Fitting a helical minibinder to a bacterial nucleotidyl transferase domain

A glycine, the one amino acid without a side chain, sat between a proline and an isoleucine where a loop of the target met a helix. Around it lay a patch of hydrophobic residues and a strand bearing an aspartate. This was the binding site on a bacterial polymerase nucleotidyl transferase domain-containing protein, whose sequence here may represent just one domain.

Target: MSTIEEGLRIILQSRAEEIRTRFHVRSLSVFGSAVKGLATAESDIDILVHFSQTPGIFEFLRLKQYLEDLLGKPVDLVTEGALKKQLREGILREAVRVS

Starting binder, 94 residues: SPKKRLIKQIKNFAKFMVDKADDLIEEYGLAIEEEEEEEEEEKLSEAKNRLKDWKQDIKALKKFLKENNLEPDLEDTIKAFEEAAEKLEKAINQ

Backbone model:
């Protein structure tokens, strides 16, 4: 587990109850460069979300903004269904749950 | 860029909604085949509520795109969202 992953976990877990109840989030996982140890200060954070309740578009965008404000970095927020089919298995395998 | 990231996020959400529409159609079809009137009515009600929400989202999203000069970047995405909602509506009205 990279130092970046652990930092993200600590920050996200500090707000886990709000994330779960306000945004109906079942889980948040990090994947991509942050998990592979390739992240730079300029890298976006790739976050896979599973919802407990289907959001509307603006609720989805508000969660994205909330996470960006909380983490201080741009967030690429995706659902499993939005992953390209040929990449889905690999991303799900590498993803690390952080909240 | 902030604009490019916003476009990407709207596209990600649209893909999620297309996938969800297919799931709801399948679940409703299974409830009909199993001949459980209570389960069928629950799935129909859920599908109708989602369709109502999605129609409102599409309307609000079109206004948002116009106000932010994003229409050209997301025209095909909006069309896909509309087609998914129409597909669900047709399944419900069968």
């Amino acid at each position: 587990m990279s130092t970046i992953e652990e930092g993200l976990r600590i920050i996200l877990q500090s707000r886990a109850e709000e994330i779960r109840t306000r945004f109906h989030v079942r889980s948040l996982s990090v994947f991509g460069s942050a998990v592979k140890g390739l992240a730079t200060a300029e890298s976006d954070i790739d976050i896979l979300v599973h919802f407990s309740q289907t959001p509307g578009i603006f609720e989805f965008l508000r969660l994205k903004q909330y996470l960006e404000d909380l983490l201080g970095k741009p967030v690429d927020l995706v659902t499993e269904g939005a992953l390209k089919k040929q990449l889905r298995e690999g991303i799900l395998r590498e993803a690390v749950r952080v909240s | 860029s902030p604009k490019k990231r916003l476009i990407k996020q709207i596209k990600n959400f649209a893909k999620f909604m297309v996938d969800k529409a297919d799931d709801l159609i399948e679940e409703y079809g299974l409830a009909i085949e199993e001949e459980e009137e209570e389960e069928e009515e629950e799935k129909l009600s859920e599908a109708k509520n989602r369709l109502k929400d999605w129609k409102q989202d599409i309307k609000a999203l079109k206004k948002f795109l116009k106000e932010n000069n994003l229409e050209p970047d997301l025209e095909d995405t909006i069309k896909a969202f509309e087609e998914a909602a129409e597909k669900l509506e047709k399944a419900i009205n069968q």

All structures here were computed, and every change in binding was a prediction rather than a measurement.

The binder's first helix lay across the site. Its F13 and F16 covered the region of target P55, while its K8, Q9 and N12 met the strand at target D76 and L77. The second helix rested against target I57 and F58. Each design was made from the best one so far, the current lead, and compared with it.

For the F13N variant, predicted binding was far worse. Binder F13 had nestled against target P55, G56, I57 and F60. The asparagine variant could not be placed on the target with confidence, so its contacts were unknown, but a small polar amide was probably a poor replacement for a ring on such a nonpolar surface. The starting binder stayed in the lead.

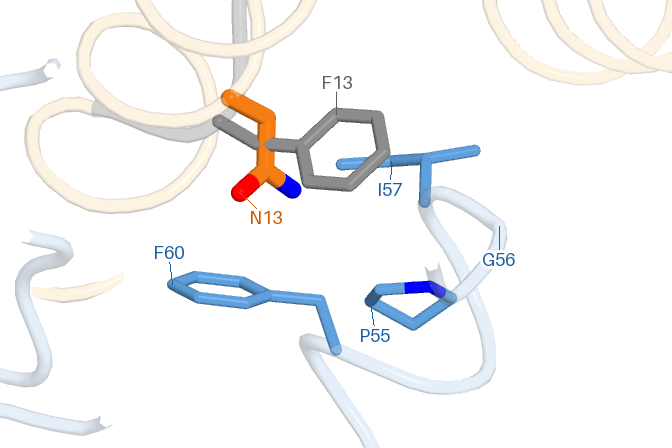
F13N laid onto the earlier pose by target P55, G56, I57 and F60, with the old side chain gray, the new one orange and target residues blue. In every panel, a dashed line is a polar contact in that particular model; some don't hold up in repeat predictions, and the text doesn't count them.

The binder was next altered by K20T, and its predicted grip loosened. K20, on the first helix, had only grazed target T54, and the variant had no reliable bound structure. So faint a contact did little to explain the loss, although threonine's modest tendency to form helices may have contributed. Lysine stayed.

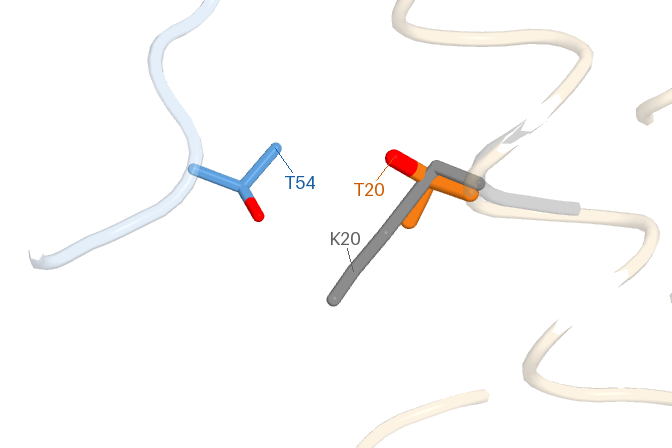
K20T laid onto the earlier pose, beside target T54.

With F13Y and K15A together, the complex was predicted to form more readily. Binder Y13 kept the phenylalanine's contacts with target P55, G56, I57 and F60 and added hydrogen bonding to the backbone of P55 and I57. Binder A15 lay against target A82, as the lysine had. Tyrosine plausibly suited a hydrophobic patch edged with accessible backbone, but neither substitution was tried alone, so the credit belonged to the pair. Both went into the new lead.

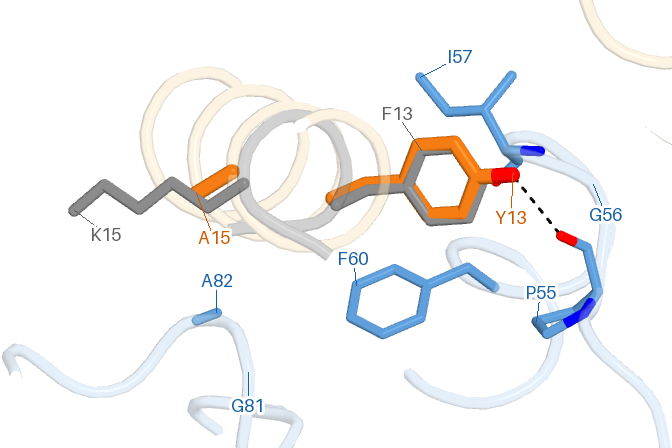
F13Y and K15A, with target P55, G56, I57, F60, G81 and A82.

The computed effect of D19T, further along the first helix, was an improvement. The aspartate had rested on target G81; threonine did too, and also hydrogen-bonded to its backbone. Elsewhere, binder K20 settled against target T54 and binder F81 against target I57. A neutral hydroxyl can donate a hydrogen bond, which a charged aspartate cannot, and that may have suited the bare glycine backbone. T19 was carried forward.

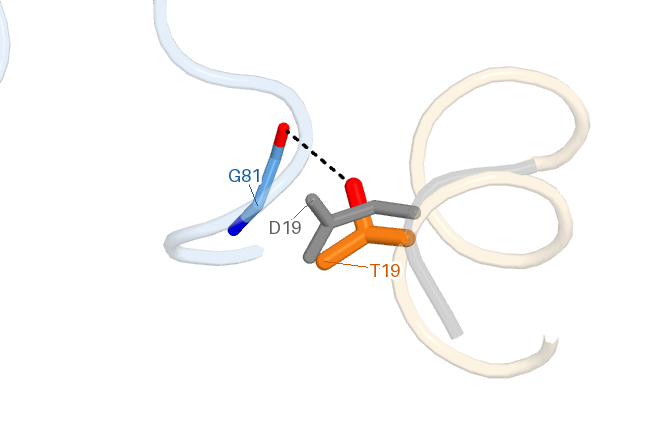
D19T beside target G81.

For the N12H variant, the interface was predicted to bind better. Binder N12 had touched target F60 and hydrogen-bonded to D76 and the backbone of L77. Histidine reached further along the site, lying against target V78 and A82 and hydrogen-bonding to both the side chain and backbone of T79. Binder Q9 picked up the F60 contact, while it and K8 stopped packing against target D76. A compact ring with polar nitrogens seemed well matched to this mixed surface, and the design became the current lead.

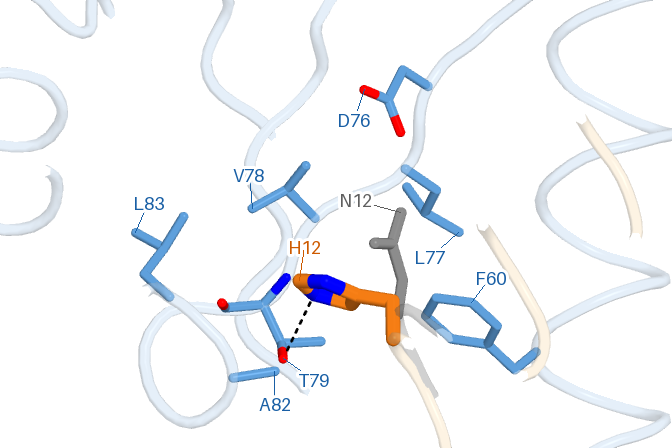
N12H among target F60, D76, L77, V78, T79, A82 and L83.

H12Y changed the same binder position, and the modelled grip became far looser. Tyrosine still touched target V78 but lost A82 and the hydrogen bonding to T79. Binder Q9 also left target F60, and packed against D76 instead of hydrogen-bonding to it. The longer ring, with its polar group at the far tip, apparently could not reproduce histidine's geometry. H12 was retained.

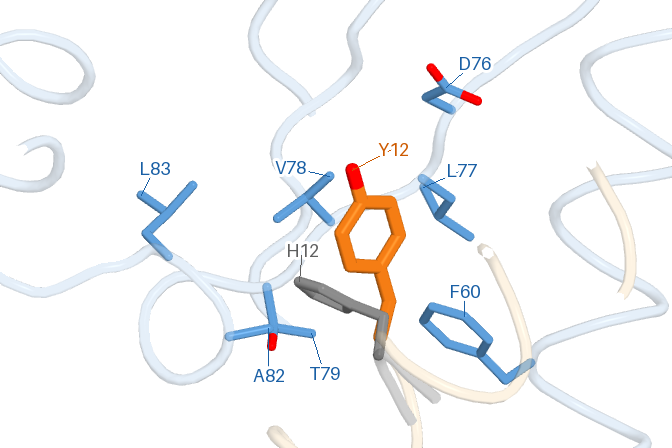
H12Y among target F60, D76, L77, V78, T79, A82 and L83.

After F16Y, the complex was expected to form about as readily as before. Either ring at this first-helix position lay against target T54, P55 and T79. The added hydroxyl found no hydrogen-bonding partner on the target, which suggested that the shared ring did the work. The lead kept F16.

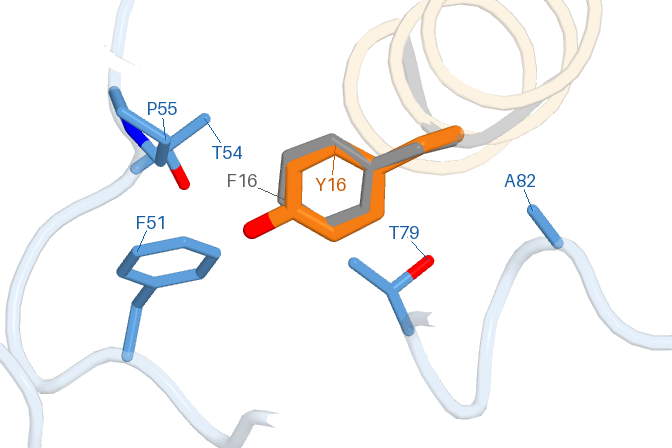
F16Y with target F51, T54, P55, T79 and A82.

Judged against the current lead, K8R with H12N brought a large reduction in predicted binding. Binder R8 touched target D76 without the salt bridge that lysine had made. N12 returned to hydrogen bonding with target D76 and the L77 backbone, giving up histidine's hold on V78, T79 and A82, and binder Q9 lost target F60. Undoing the earlier gain at position 12 probably accounted for some of the drop, but arginine's share could not be separated. Neither substitution was kept.

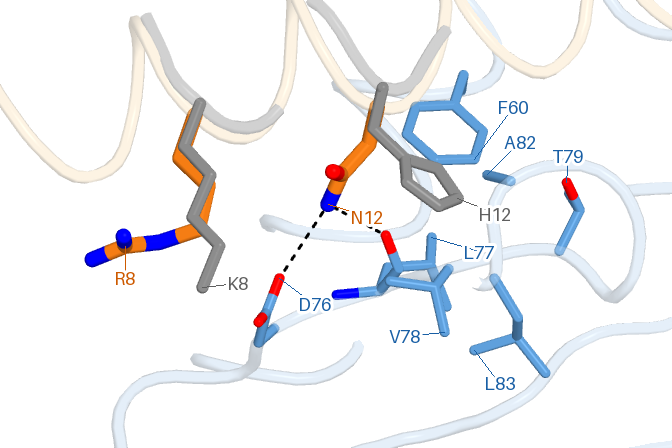
H12N and K8R, with target F60, D76, L77, V78, T79, A82 and L83.

The variant carrying H12W and A60M was predicted to bind far worse. Binder W12 spread over target V78, A82 and L83 but made no hydrogen bond to T79, and binder Q9 shifted just as it had with tyrosine. On the second helix, M60 touched target F58, as alanine had. The resemblance to H12Y suggested that extra bulk could not replace histidine's polar contacts, though methionine may also have been responsible. The lead was unchanged.

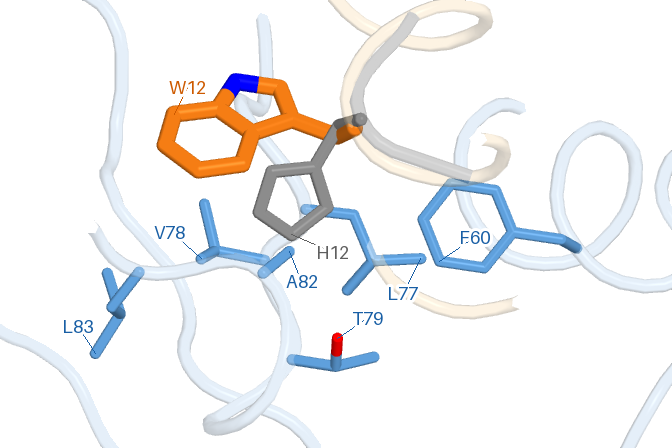
H12W with target F60, L77, V78, T79, A82 and L83.

The binder was then altered by V18A, which tightened its predicted grip. Neither valine nor alanine at this first-helix position made steady contact with the target, so the contacts offered no explanation. Alanine favors helices more than the beta-branched valine does, and it may have steadied the helix carrying most of the interface. A18 joined the lead.

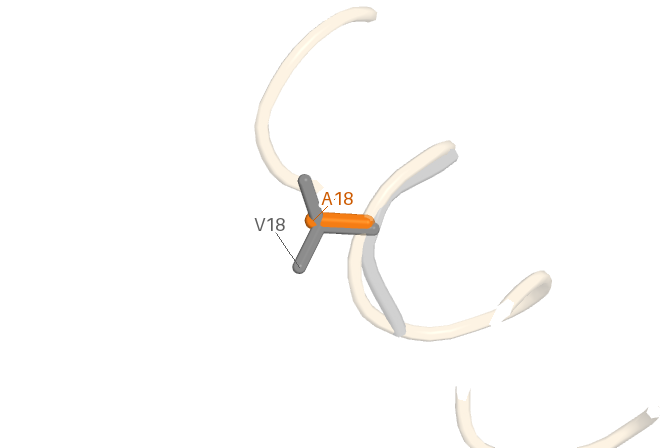
V18A, with no target residue close enough to be drawn.

With F16S, the modelled complex formed far less readily. Binder S16 touched target T79 and hydrogen-bonded to it, but lost the ring's contacts with T54 and P55. Binder H12 lost its hydrogen bond to the T79 side chain, and binder F81 came away from target I57. Since tyrosine had been tolerated here, the position seemed to need a broad ring more than a new hydrogen bond. F16 stayed.

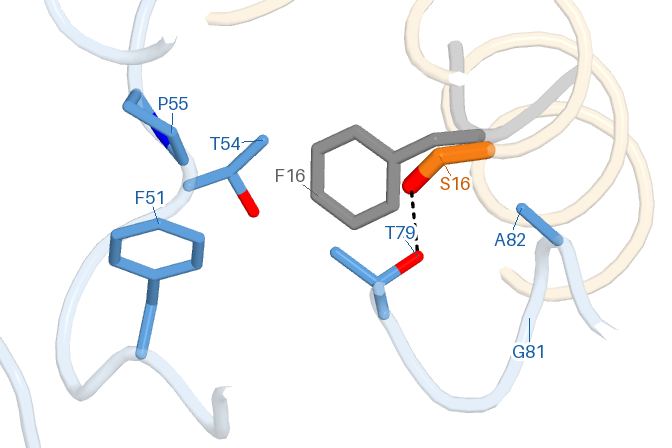
F16S with target F51, T54, P55, T79, G81 and A82.

The effect of I10L on computed binding was a reduction. Both isomers touched target L61 from the first helix, but the surroundings changed. Binder H12 exchanged its hydrogen bonding to target T79 for a bond to D76, and Q9 lost target F60. New packing of binder K8 on target D76 and binder D57 on target F58 evidently did not compensate. Leucine's different branching may have nudged the helix, and isoleucine was kept.

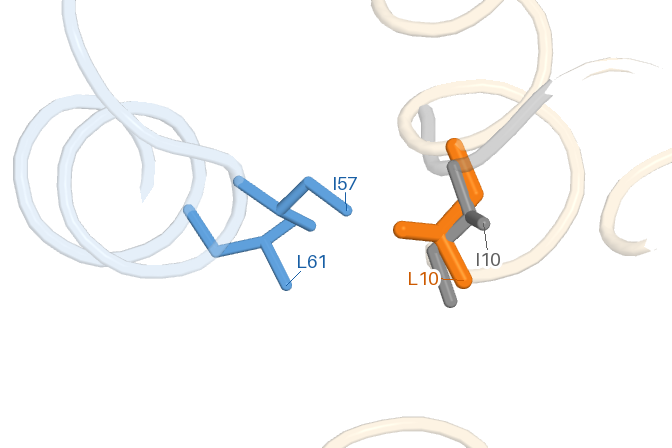
I10L beside target I57 and L61.

For the W54H variant, predicted binding was weaker. On the binder's second helix, tryptophan had only brushed target T54 and P55, and histidine made no lasting contact. Binder R50 lost its hydrogen bond to the target T54 backbone, while binder L61 and F81 lost target F58 and I57, respectively. Binder Y13, F16 and M17 gained contacts with target I57, F51 and T54, in that order. The large indole may have been bracing the second and third helices in position, and it remained in the lead.

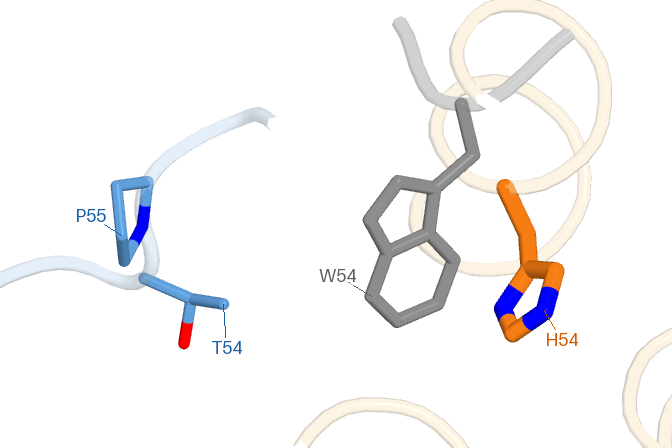
W54H beside target T54 and P55.

K8Y left the binder's predicted grip much as it was. The lysine's salt bridge to target D76 disappeared, and tyrosine made only glancing contact with V78. That salt bridge therefore appeared to add little, perhaps because exposed charges are already well satisfied by water. The lead kept K8.

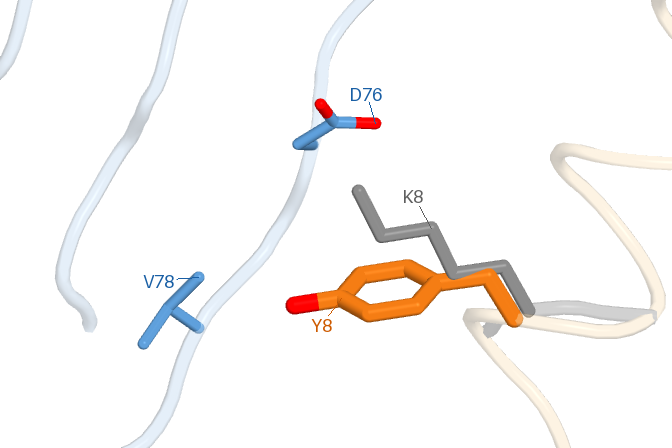
K8Y with target D76 and V78.

Following R5H, the complex was predicted to form about as readily. Near the start of the first helix, arginine had touched target P74 and formed a salt bridge with D44. Histidine kept the P74 contact and hydrogen-bonded to D44, apparently a fair exchange. R5 stayed.

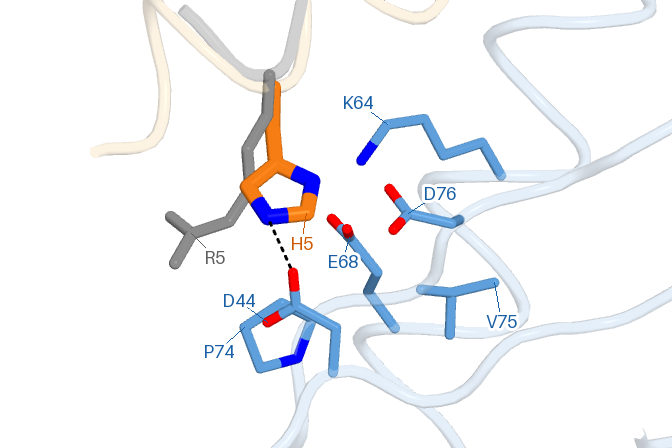
R5H with target D44, K64, E68, P74, V75 and D76.

The computed effect of E86K was essentially neutral. Neither residue at this position on the binder's third helix held any steady contact with the target, so the reversed charge probably had little to act on. It was not adopted.

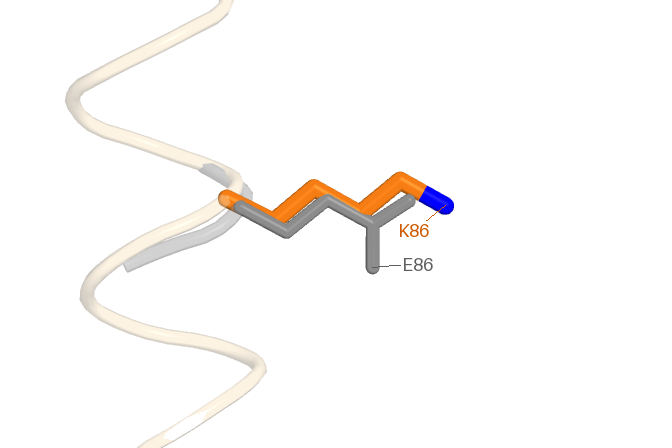
E86K, with no target residue near enough to be shown.

The best design overall was the one reached with V18A. It carried N12H, F13Y, K15A, V18A and D19T, all on the first helix, and was predicted to bind far better than the start, with a confidently modelled interface.

Final binder: SPKKRLIKQIKHYAAFMATKADDLIEEYGLAIEEEEEEEEEEKLSEAKNRLKDWKQDIKALKKFLKENNLEPDLEDTIKAFEEAAEKLEKAINQ

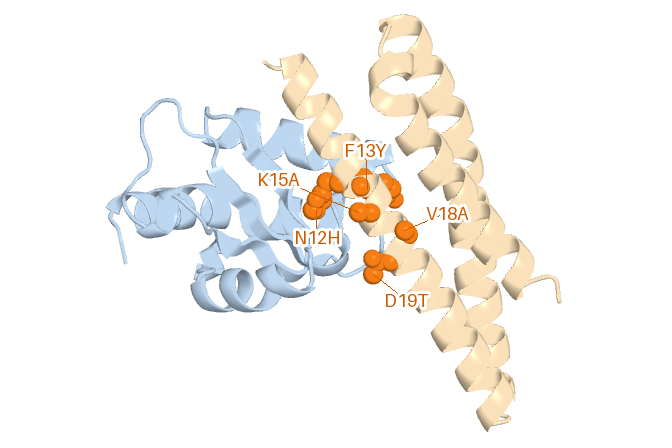
The whole final complex, with the target pale blue, the binder pale orange and side chains that differ from the start shown as orange spheres.

The predictions favored an interface carried by binder positions 12, 13 and 16. Position 12 did best with histidine, which combined packing on target V78 and A82 with hydrogen bonding to T79. Position 13 called for an aromatic ring over target P55, G56, I57 and F60, with tyrosine, introduced alongside A15, also bonding to the backbone. Position 16 took either phenylalanine or tyrosine against target T54, P55 and T79. Around these, the models preferred threonine at 19 for the target G81 backbone, isoleucine at 10 against target L61, and alanine at 18, with K20 and W54 left in place despite their light contacts.

The salt bridges from binder positions 5 and 8 each looked replaceable, and the charge at 86 seemed unimportant. What the predictions argued against was putting small polar residues in place of the rings at 13 and 16, enlarging the ring at 12, or disturbing the neighbors that appeared to hold that histidine against target T79.